Designing an antibody Fv against colicin D immunity protein

The target is a bacterial protein annotated as containing a colicin D immunity protein domain. Its binding site is largely helical, mixes hydrophobic and acidic side chains, and runs into a loop at the C-terminal end.

Target sequence: MTLTTIPDELILLVTRYLEGALTLDEFEDAFITRTWDSDRLSHEQTKSFIYDVEHALVEHRAGLLSEEELRRELTWRIEQALMSMLDGAE

Starting Fv: VH: EVQLVESGGGLVQPGGSLRLSCAASGYTFTYSLVNWVRQAPGKGLEWVGRIFEKFGFIQYSGKFKGRFTISADTSKNTAYLQMNSLRAEDTAVYYCARRISVGNTRTRVWGQGTLVTVSS VL: DIQMTQSPSSLSASVGDRVTITCRSSQSNKRSNGKNYLEWYQQKPGKAPKLLIYKASKLSSGVPSRFSGSGSGTDFTLTISSLQPEDFATYYCFQRVRGEHTFGQGTKVEIK

Predicted starting complex, target first:
């Protein structure tokens, strides 16, 4: 049984930002562009991931998170997403 | 069945470098996570870092930041641990441990370990 | 940094004894999804570690039912209900919280 997974392309956007291949501005623009209509088409796990990433970005722009804190939050979100893909059918 | 072969260990002088390999065979993986774990003689287990191979997503223990680099070549189903500026305290057995998915199957596999000895 | 403290560091026991090992984390291992990402490993000399318990309480495939795990948050327990000769080994807890991945220092279980 395959659990619902977050699209690889969204995960790759975050990891490319985290590794320095995208600037924050490039990452944010690409992520928003790919997710602007997500609620109509996405599984609940995907919607939750998108919300969590967007929330972290909003907190950074509002001055509530430094970029270092943003990067740590995104790292945790990616870790949780990837581990859930490996945990099996529970 | 998945099999892991660790290699690249040996004797090296302080300040030297080694690259450890963790090759997997038996399947094409949908997702793979490789952990590196070490154990100094007579000591406990110590997590070094990990890579989610498909995404190049790497995390390190803070203890090893800057001296050790994890990478992977997905075309060879192989993960690497590059160790630089080695010190005597890096002497240990180094294990790779994979978590993998093949379709709906989830499997955890440990290698048998490779010894790194850092000595003058 | 997360610190994982196991207790005891070593113990002596006889075949048939009930053995209890504890692991305390300096930070909670429980997340908003209600899951505890704590694992227990068994290691014998010269061998790679073997997974016994994952998600604090779930038995790994092929692990005898005399092994059980319990706990949540910061305090976790591995129990062996009736120690067998093959159970003399070193046991480690391992956890992941907010990108921190740490083994406990280990508990050596020896024959009395």
């Amino acid at each position: 049984m395959t659990l619902t997974t977050i699209p690889d392309e969204l995960i790759l956007l975050v990891t490319r930002y985290l590794e320095g291949a995208l600037t924050l501005d490039e990452f944010e623009d690409a992520f928003i562009t790919r997710t602007w209509d997500s609620d109509r088409l996405s599984h609940e796990q995907t919607k939750s991931f998108i919300y969590d990433v967007e929330h972290a970005l909003v907190e950074h722009r509002a001055g509530l998170l430094s970029e270092e804190e943003l990067r740590r939050e995104l790292t945790w979100r990616i870790e949780q997403a990837l581990m859930s893909m490996l945990d099996g059918a529970e | 069945e998945v099999q892991l072969v660790e290699s690249g260990g040996g004797l090296v002088q302080p300040g030297g470098s080694l690259r450890l390999s963790c090759a997997a065979s038996g399947y094409t993986f949908t997702y793979s996570l490789v952990n590196w774990v070490r154990q100094a003689p007579g000591k406990g287990l110590e997590w070094v870092g990990r890579i989610f191979e498909k995404f190049g997503f790497i995390q390190y223990s803070g203890k090893f930041k800057g001296r050790f680099t994890i990478s992977a070549d997905t075309s060879k189903n192989t993960a690497y641990l590059q160790m630089n500026s080695l010190r005597a305290e890096d002497t240990a057995v180094y294990y790779c441990a994979r978590r993998i998915s093949v379709g709906n199957t989830r499997t955890r596999v440990w290698g048998q370990g490779t010894l790194v000895t850092v000595s003058s | 940094d997360i610190q994982m403290t196991q207790s005891p560091s070593s113990l002596s026991a006889s075949v048939g004894d009930r053995v209890t090992i504890t692991c305390r984390s300096s930070q909670s291992n429980k997340r908003s999804n209600g899951k505890n990402y704590l694992e227990w490993y068994q290691q014998k000399p010269g061998k790679a570690p073997k997974l016994l318990i994952y998600k604090a309480s779930k038995l790994s495939s092929g692990v005898p039912s005399r092994f059980s795990g319990s706990g949540s948050g910061t305090d976790f327990t591995l129990t062996i209900s009736s120690l067998q000769p093959e159970d003399f080994a070193t046991y480690y807890c391992f956890q992941r919280v907010r990108g921190e991945h740490t083994f406990g220092q280990g508990t050596k279980v020896e024959i009395k």

Residues are numbered sequentially along each chain. H: and L: mark the antibody's heavy and light chains, and target residues have no prefix. All structures and binding outcomes here come from computational prediction, not from measurement.

At the start, aromatic residues of CDR-H2 lie on a hydrophobic surface that includes Ile11, Leu12, Ile78, Leu82 and Leu86, while basic residues pair with Asp8, Glu79 and Asp87. Each candidate is built on and compared with the baseline, the best design so far.

Candidate 1. H:Arg50Lys + H:Phe57Leu + L:Arg98Tyr decreases predicted affinity. H:Lys50 keeps the salt bridge to Glu79 but no longer packs against it, and L:Tyr98 still lies on Trp76 while adding Glu79. The largest visible loss is in CDR-H2, where H:Phe57 spans Thr15, Thr75, Ile78, Glu79 and Leu82 and leucine reaches only Ile78. This broad patch probably suits a flat ring better. The baseline stays.

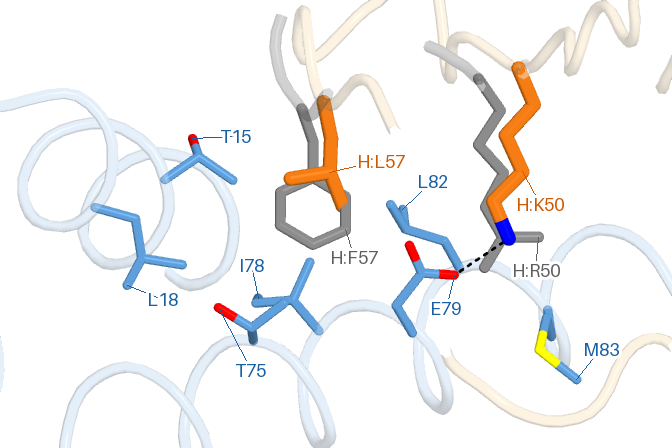
H:Phe57Leu and H:Arg50Lys near Thr15, Ile78, Glu79 and Leu82, with old side chains gray, new ones orange and target residues blue. These views use one predicted model apiece and draw its polar contacts as dashes; the text follows the consensus of the predictions, so the two can differ.

Candidate 2. H:Ile100Val + L:Tyr37Phe is predicted to be neutral and is not kept. Either residue at H:100 only grazes Leu86, and the ring at L:37 trades a faint contact with Asp87 for one with Gln80. Conservative replacements at such lightly engaged positions seem to matter little.

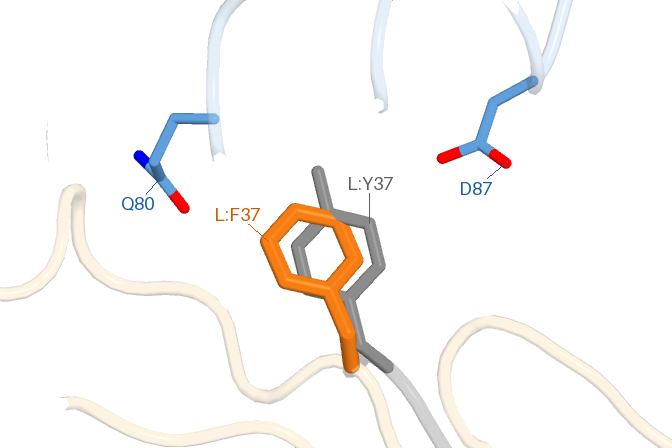
L:Tyr37Phe beside Gln80 and Asp87.

Candidate 3. H:Phe52Asn + H:Arg99Thr + L:Gly99Arg is computed to be strongly unfavorable and is dropped. No reliable bound arrangement emerges, so the new contacts are unknown. In the baseline, H:Phe52 covers Leu82, Met83 and Leu86, H:Arg99 packs on Met83 and Leu86 and pairs with Asp87, and the backbone of L:Gly99 hydrogen-bonds to Glu79. Small polar residues may leave the hydrophobic surface uncovered, or arginine may crowd the glycine's place.

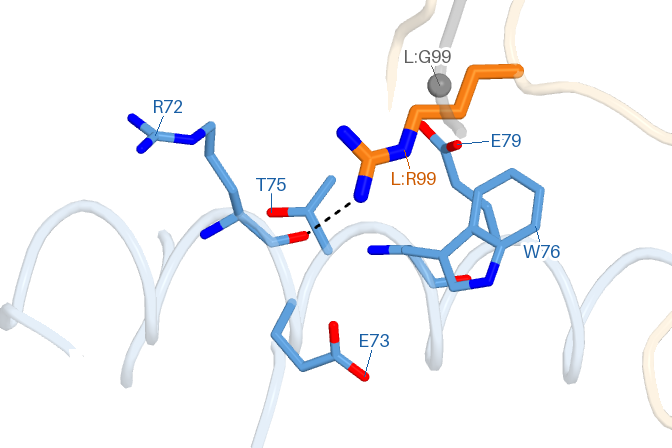
L:Gly99Arg with Thr75, Trp76 and Glu79.

Candidate 4. With L:Arg31Tyr + L:Arg98Ser, predicted affinity increases. Both arginines pack only against Trp76. L:Ser98 gives up that contact, but L:Tyr31 extends across Trp76, Glu79, Gln80 and Met83 and hydrogen-bonds to Glu79. The backbone of neighboring L:Ser32 also gains a hydrogen bond to Gln80. A ring with a hydroxyl plausibly suits this partly polar helix face, although neither replacement is tested alone. Both enter the baseline.

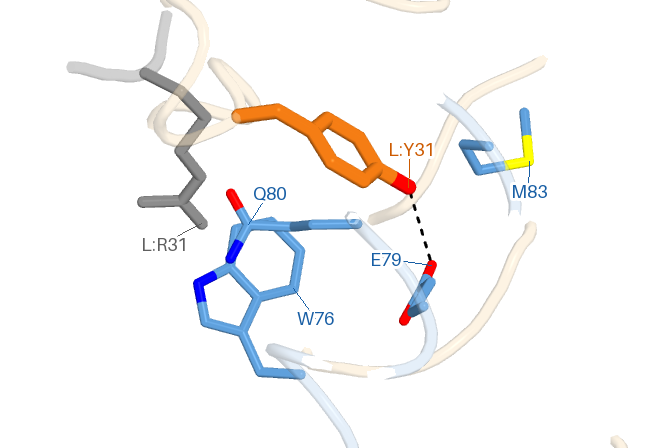
L:Arg31Tyr against Trp76, Glu79, Gln80 and Met83.

Candidate 5. H:Phe55Val + L:Tyr31Leu lowers predicted affinity sharply. H:Phe55 touches Asp8, Ile11, Leu12 and Leu82, of which valine retains just Leu12 and Leu82. L:Leu31 holds Trp76 and Gln80 but loses Met83 and Glu79, hydrogen bond included, and the L:Ser32 bond also disappears. Both replacements are hydrophobic, which suggests that these sites need reach and shape as well. Neither is kept.

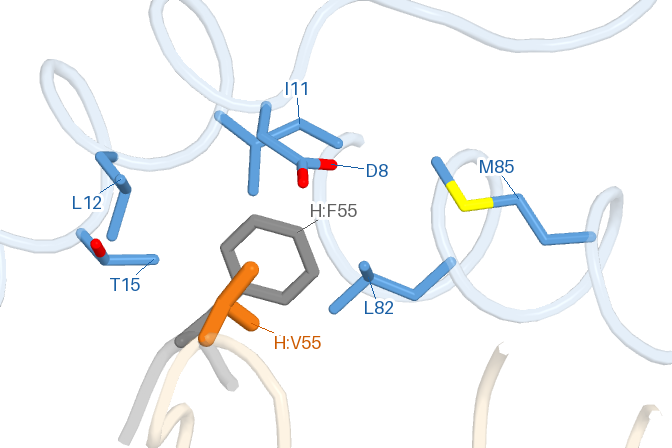
H:Phe55Val near Asp8, Ile11, Leu12 and Leu82.

Candidate 6. H:Phe55Met + H:Asn104Ser is predicted to be deleterious, leaving the baseline unchanged. Methionine covers Asp8, Ile11 and Leu12 but misses Leu82, while H:104 loses only a marginal contact with Met1. Like valine, methionine covers just part of the ring's footprint, which is the likelier cost.

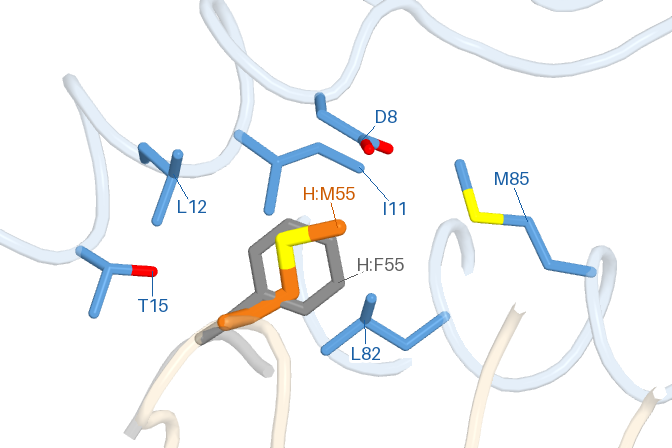
H:Phe55Met near Asp8, Ile11, Leu12 and Leu82.

Candidate 7. H:Thr107Lys + L:Lys35Asn + L:His101Tyr is computed to be favorable. L:Tyr101 preserves the histidine's hydrogen bond to Glu79 and adds packing against that residue. L:Asn35 exchanges a salt bridge with Asp87 for a hydrogen bond, and H:107 has no lasting contact before or after. A closer fit around Glu79 may explain the gain, but no replacement is isolated. All three are carried forward.

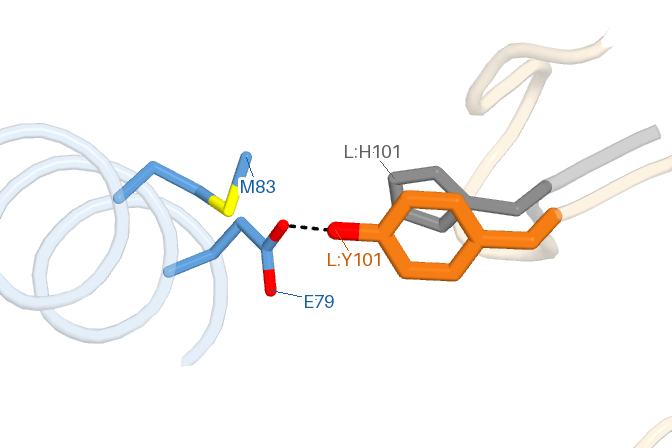
L:His101Tyr beside Glu79 and Met83.

Candidate 8. H:Phe55Tyr + H:Arg99Gly brings a large decrease in predicted affinity and is discarded. Tyrosine keeps the phenylalanine's packing and hydrogen-bonds to Asp8, though a backbone bond to Thr15 is lost. Glycine removes the arginine's packing on Leu86 and its hydrogen bond to that residue's backbone. The antibody also shifts on the target, and H:Phe57 leaves Thr75 and Leu82. The missing arginine, the added hydroxyl or both could be responsible.

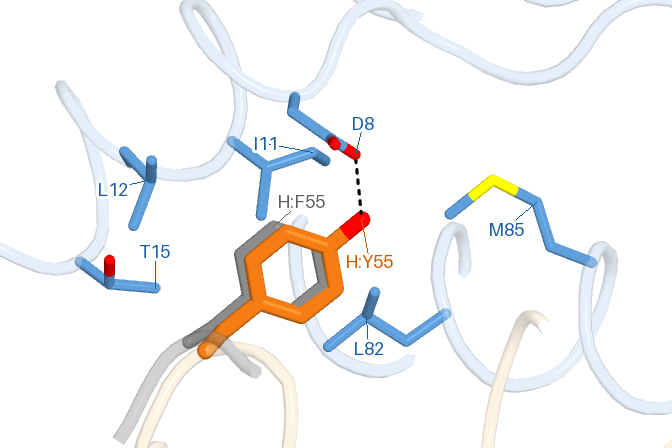
H:Phe55Tyr near Asp8, Ile11, Leu12, Thr15 and Leu82.

Candidate 9. For H:Leu33Thr + L:Tyr54Val, predicted affinity decreases. H:Leu33 packs on Leu86, and the framework residue L:Tyr54 on Glu90, whereas their shorter replacements hardly reach these partners. Looser packing near the target's C terminus is the probable cause, and the baseline stands.

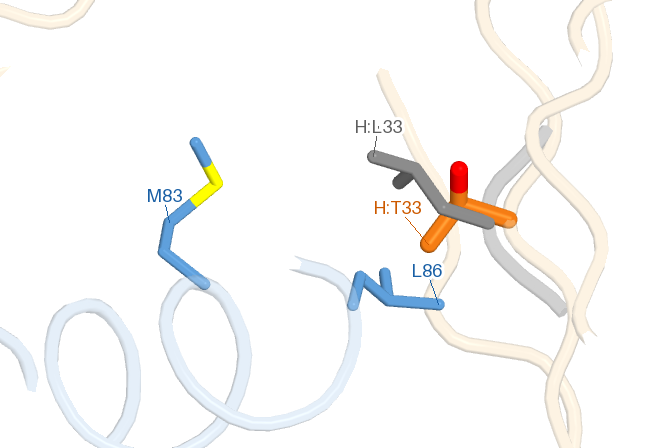
H:Leu33Thr beside Met83 and Leu86.

Candidate 10. H:Ile58Lys + H:Ile100Asp is predicted to be beneficial. H:Ile58 has no stable contact, but lysine forms a salt bridge with Glu19, and its backbone hydrogen-bonds to the same residue. H:Asp100 only brushes Leu86, as isoleucine does. H:Phe57 gains Leu18 and loses Leu82, and L:Tyr31 loses its hydrogen bond to Glu79. The new charge pair is the most evident explanation, though it is not tested alone. Both replacements join the baseline.

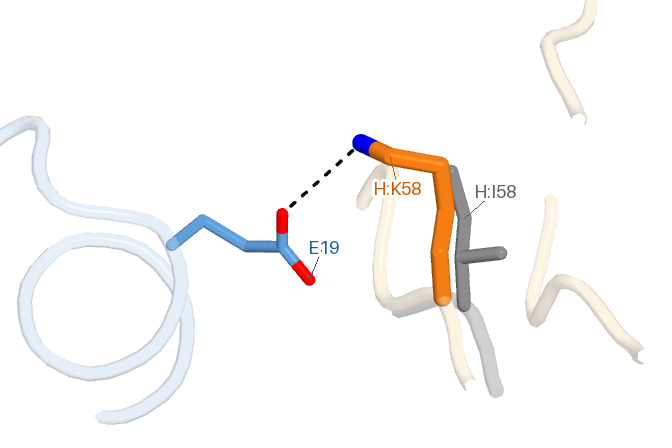
H:Ile58Lys next to Glu19.

Candidate 11. H:Val102Ser + H:Thr105Ile leaves predicted affinity essentially unchanged. Neither CDR-H3 position holds onto the target before or after, which probably explains why their polarity makes little difference. The pair is not adopted.

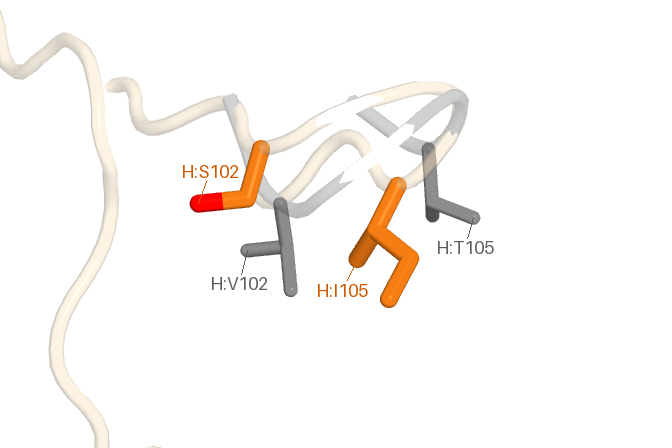
H:Val102Ser and H:Thr105Ile, with no target residue near enough to draw.

Candidate 12. H:Phe57Leu + L:Tyr101Ile is computed to be unfavorable and is set aside. H:Phe57 now spans Thr15, Leu18, Glu19, Thr75 and Ile78, while leucine meets only Leu18. L:Ile101 loses both the packing and the hydrogen bond to Glu79. The shrunken footprint at H:57 echoes candidate 1, strengthening the case for a ring there, although the loss at L:101 may contribute too.

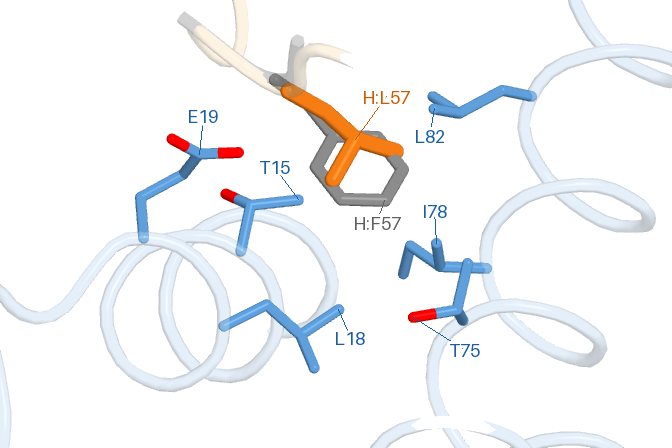
H:Phe57Leu near Thr15, Leu18, Glu19, Thr75 and Ile78.

Candidate 13. L:Lys30Arg + L:Arg96Met is neutral for predicted affinity, so the baseline remains. L:30 loses a slight contact with Trp76. L:Arg96 packs on Trp76 and Glu79, whereas methionine settles on Met83, and L:Ser98 picks up the vacated partners. The contacts seem to be redistributed at little net cost.

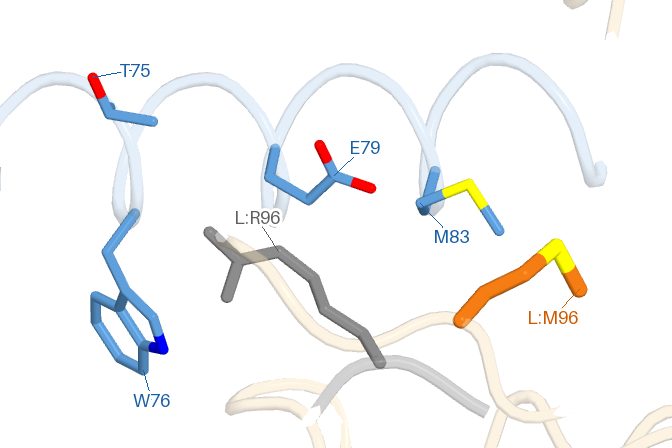
L:Arg96Met among Trp76, Glu79 and Met83.

Candidate 14. Predicted affinity falls with H:Ser32Phe + L:Lys30Phe. Neither ring finds a real partner: H:Phe32 loses the serine's faint contact with Leu86, and L:Phe30 skims Trp76 as lysine does. Meanwhile H:Tyr31 loses packing on Asp8, and H:Phe52 on Glu79 and Leu86. The added bulk may disturb well-placed neighbors, and it is not retained.

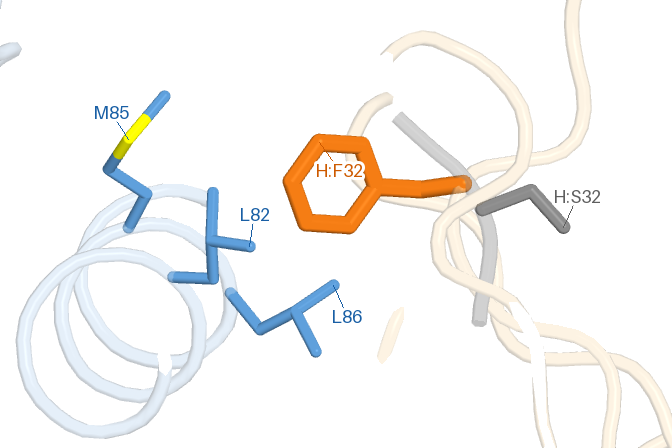
H:Ser32Phe near Leu82, Met85 and Leu86.

Candidate 15. H:Thr30Glu + L:Ser60Asp has no clear effect on predicted affinity and is not kept. H:Thr30 makes no stable contact, while glutamate puts a like charge near Asp8. L:Asp60 loses the serine's slight contact with Glu90. H:Arg106 loosens its hold on Met85, Leu86 and Gly88, perhaps offset by a salt bridge from H:Arg99 to Asp87 and a hydrogen bond from L:Asn33 to Ser84.

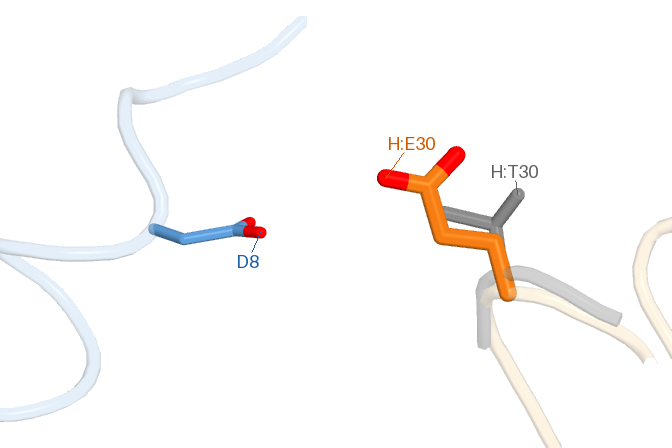
H:Thr30Glu near Asp8.

Candidate 16. L:Ser60Asp + L:Arg96Met is predicted to be neutral. As before, aspartate sits clear of Glu90, and methionine exchanges Trp76 and Glu79 for Met83. Each replacement has now appeared in two neutral combinations, suggesting that both positions are tolerant. The baseline is unchanged.

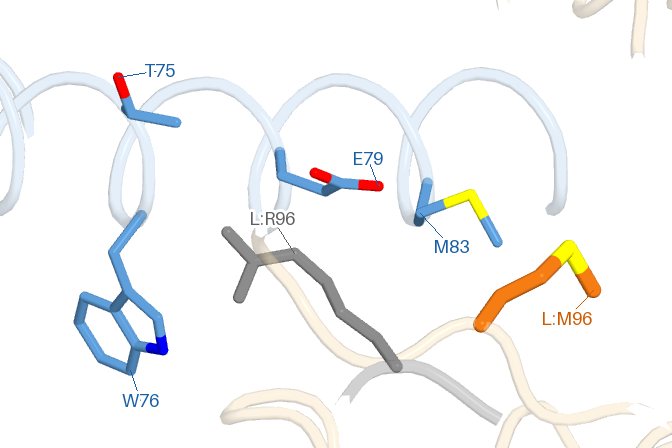
L:Arg96Met with Thr75, Trp76, Glu79 and Met83.

Candidate 17. With H:Asp100Leu + H:Thr105Ile, predicted affinity stays about level, and neither is adopted. H:100 still only grazes Leu86, and H:105 stays off the target. Since the aspartate appears dispensable, the gain in candidate 10 more likely comes from H:Lys58.

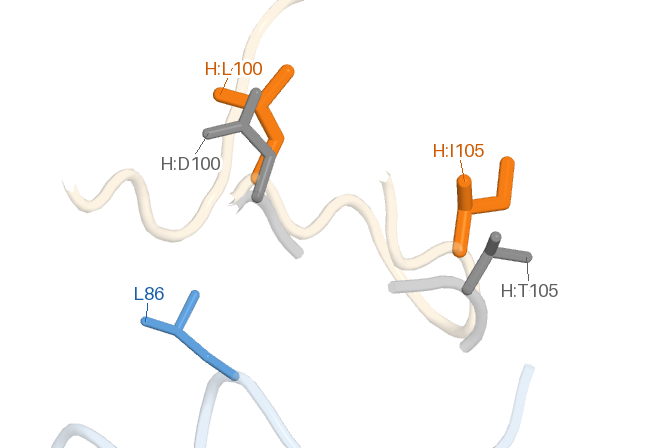
H:Asp100Leu and H:Thr105Ile, with Leu86.

The best design overall is candidate 10, which carries H:Ile58Lys + H:Ile100Asp + H:Thr107Lys + L:Arg31Tyr + L:Lys35Asn + L:Arg98Ser + L:His101Tyr. Its predicted affinity is far higher than that of the starting Fv, and its interface is modelled with confidence.

Final Fv: VH: EVQLVESGGGLVQPGGSLRLSCAASGYTFTYSLVNWVRQAPGKGLEWVGRIFEKFGFKQYSGKFKGRFTISADTSKNTAYLQMNSLRAEDTAVYYCARRDSVGNTRKRVWGQGTLVTVSS VL: DIQMTQSPSSLSASVGDRVTITCRSSQSNKYSNGNNYLEWYQQKPGKAPKLLIYKASKLSSGVPSRFSGSGSGTDFTLTISSLQPEDFATYYCFQRVSGEYTFGQGTKVEIK

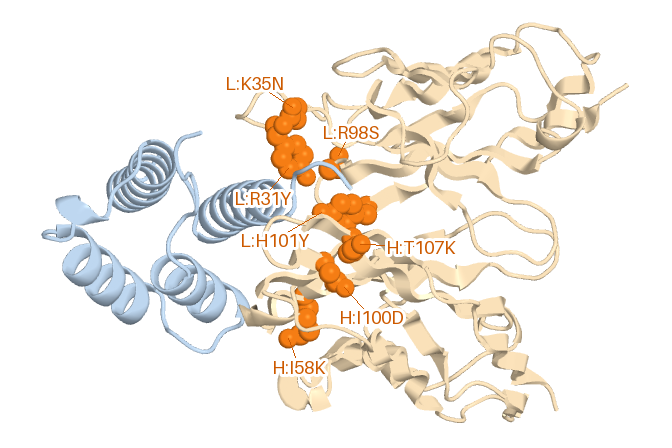
The whole final complex, with the target pale blue, the antibody pale orange and side chains that differ from the start as orange spheres.

Against this target, the predictions favor broad aromatic coverage supported by well-placed polar partners. Phenylalanines at H:52, H:55 and H:57 cover the surface formed by Ile11, Leu12, Thr15, Leu18, Ile78, Leu82 and Leu86, with H:Leu33 adding a hydrophobic contact to Leu86. Tyrosine is favored at L:31, lying across Trp76, Glu79, Gln80 and Met83, and at L:101, where it both packs against and hydrogen-bonds to Glu79.

The target's acidic residues take basic partners in the final model: H:Lys54 for Asp8, H:Lys58 for Glu19, H:Arg50 for Glu79 and L:Lys55 for Asp87. H:Arg106 hydrogen-bonds to the backbone from Met85 to Asp87. H:Arg99 also seems worth keeping, since both candidates that replace it fare much worse in prediction, though each has other replacements.

The predictions disfavor candidates that swap the interface rings for smaller or aliphatic side chains, shorten H:Leu33 and L:Tyr54, or add bulk at H:32 and L:30. Even tyrosine at H:55 has no support. H:100, H:102, H:105, L:60 and L:96 appear to tolerate the replacements tried, with little to gain from them.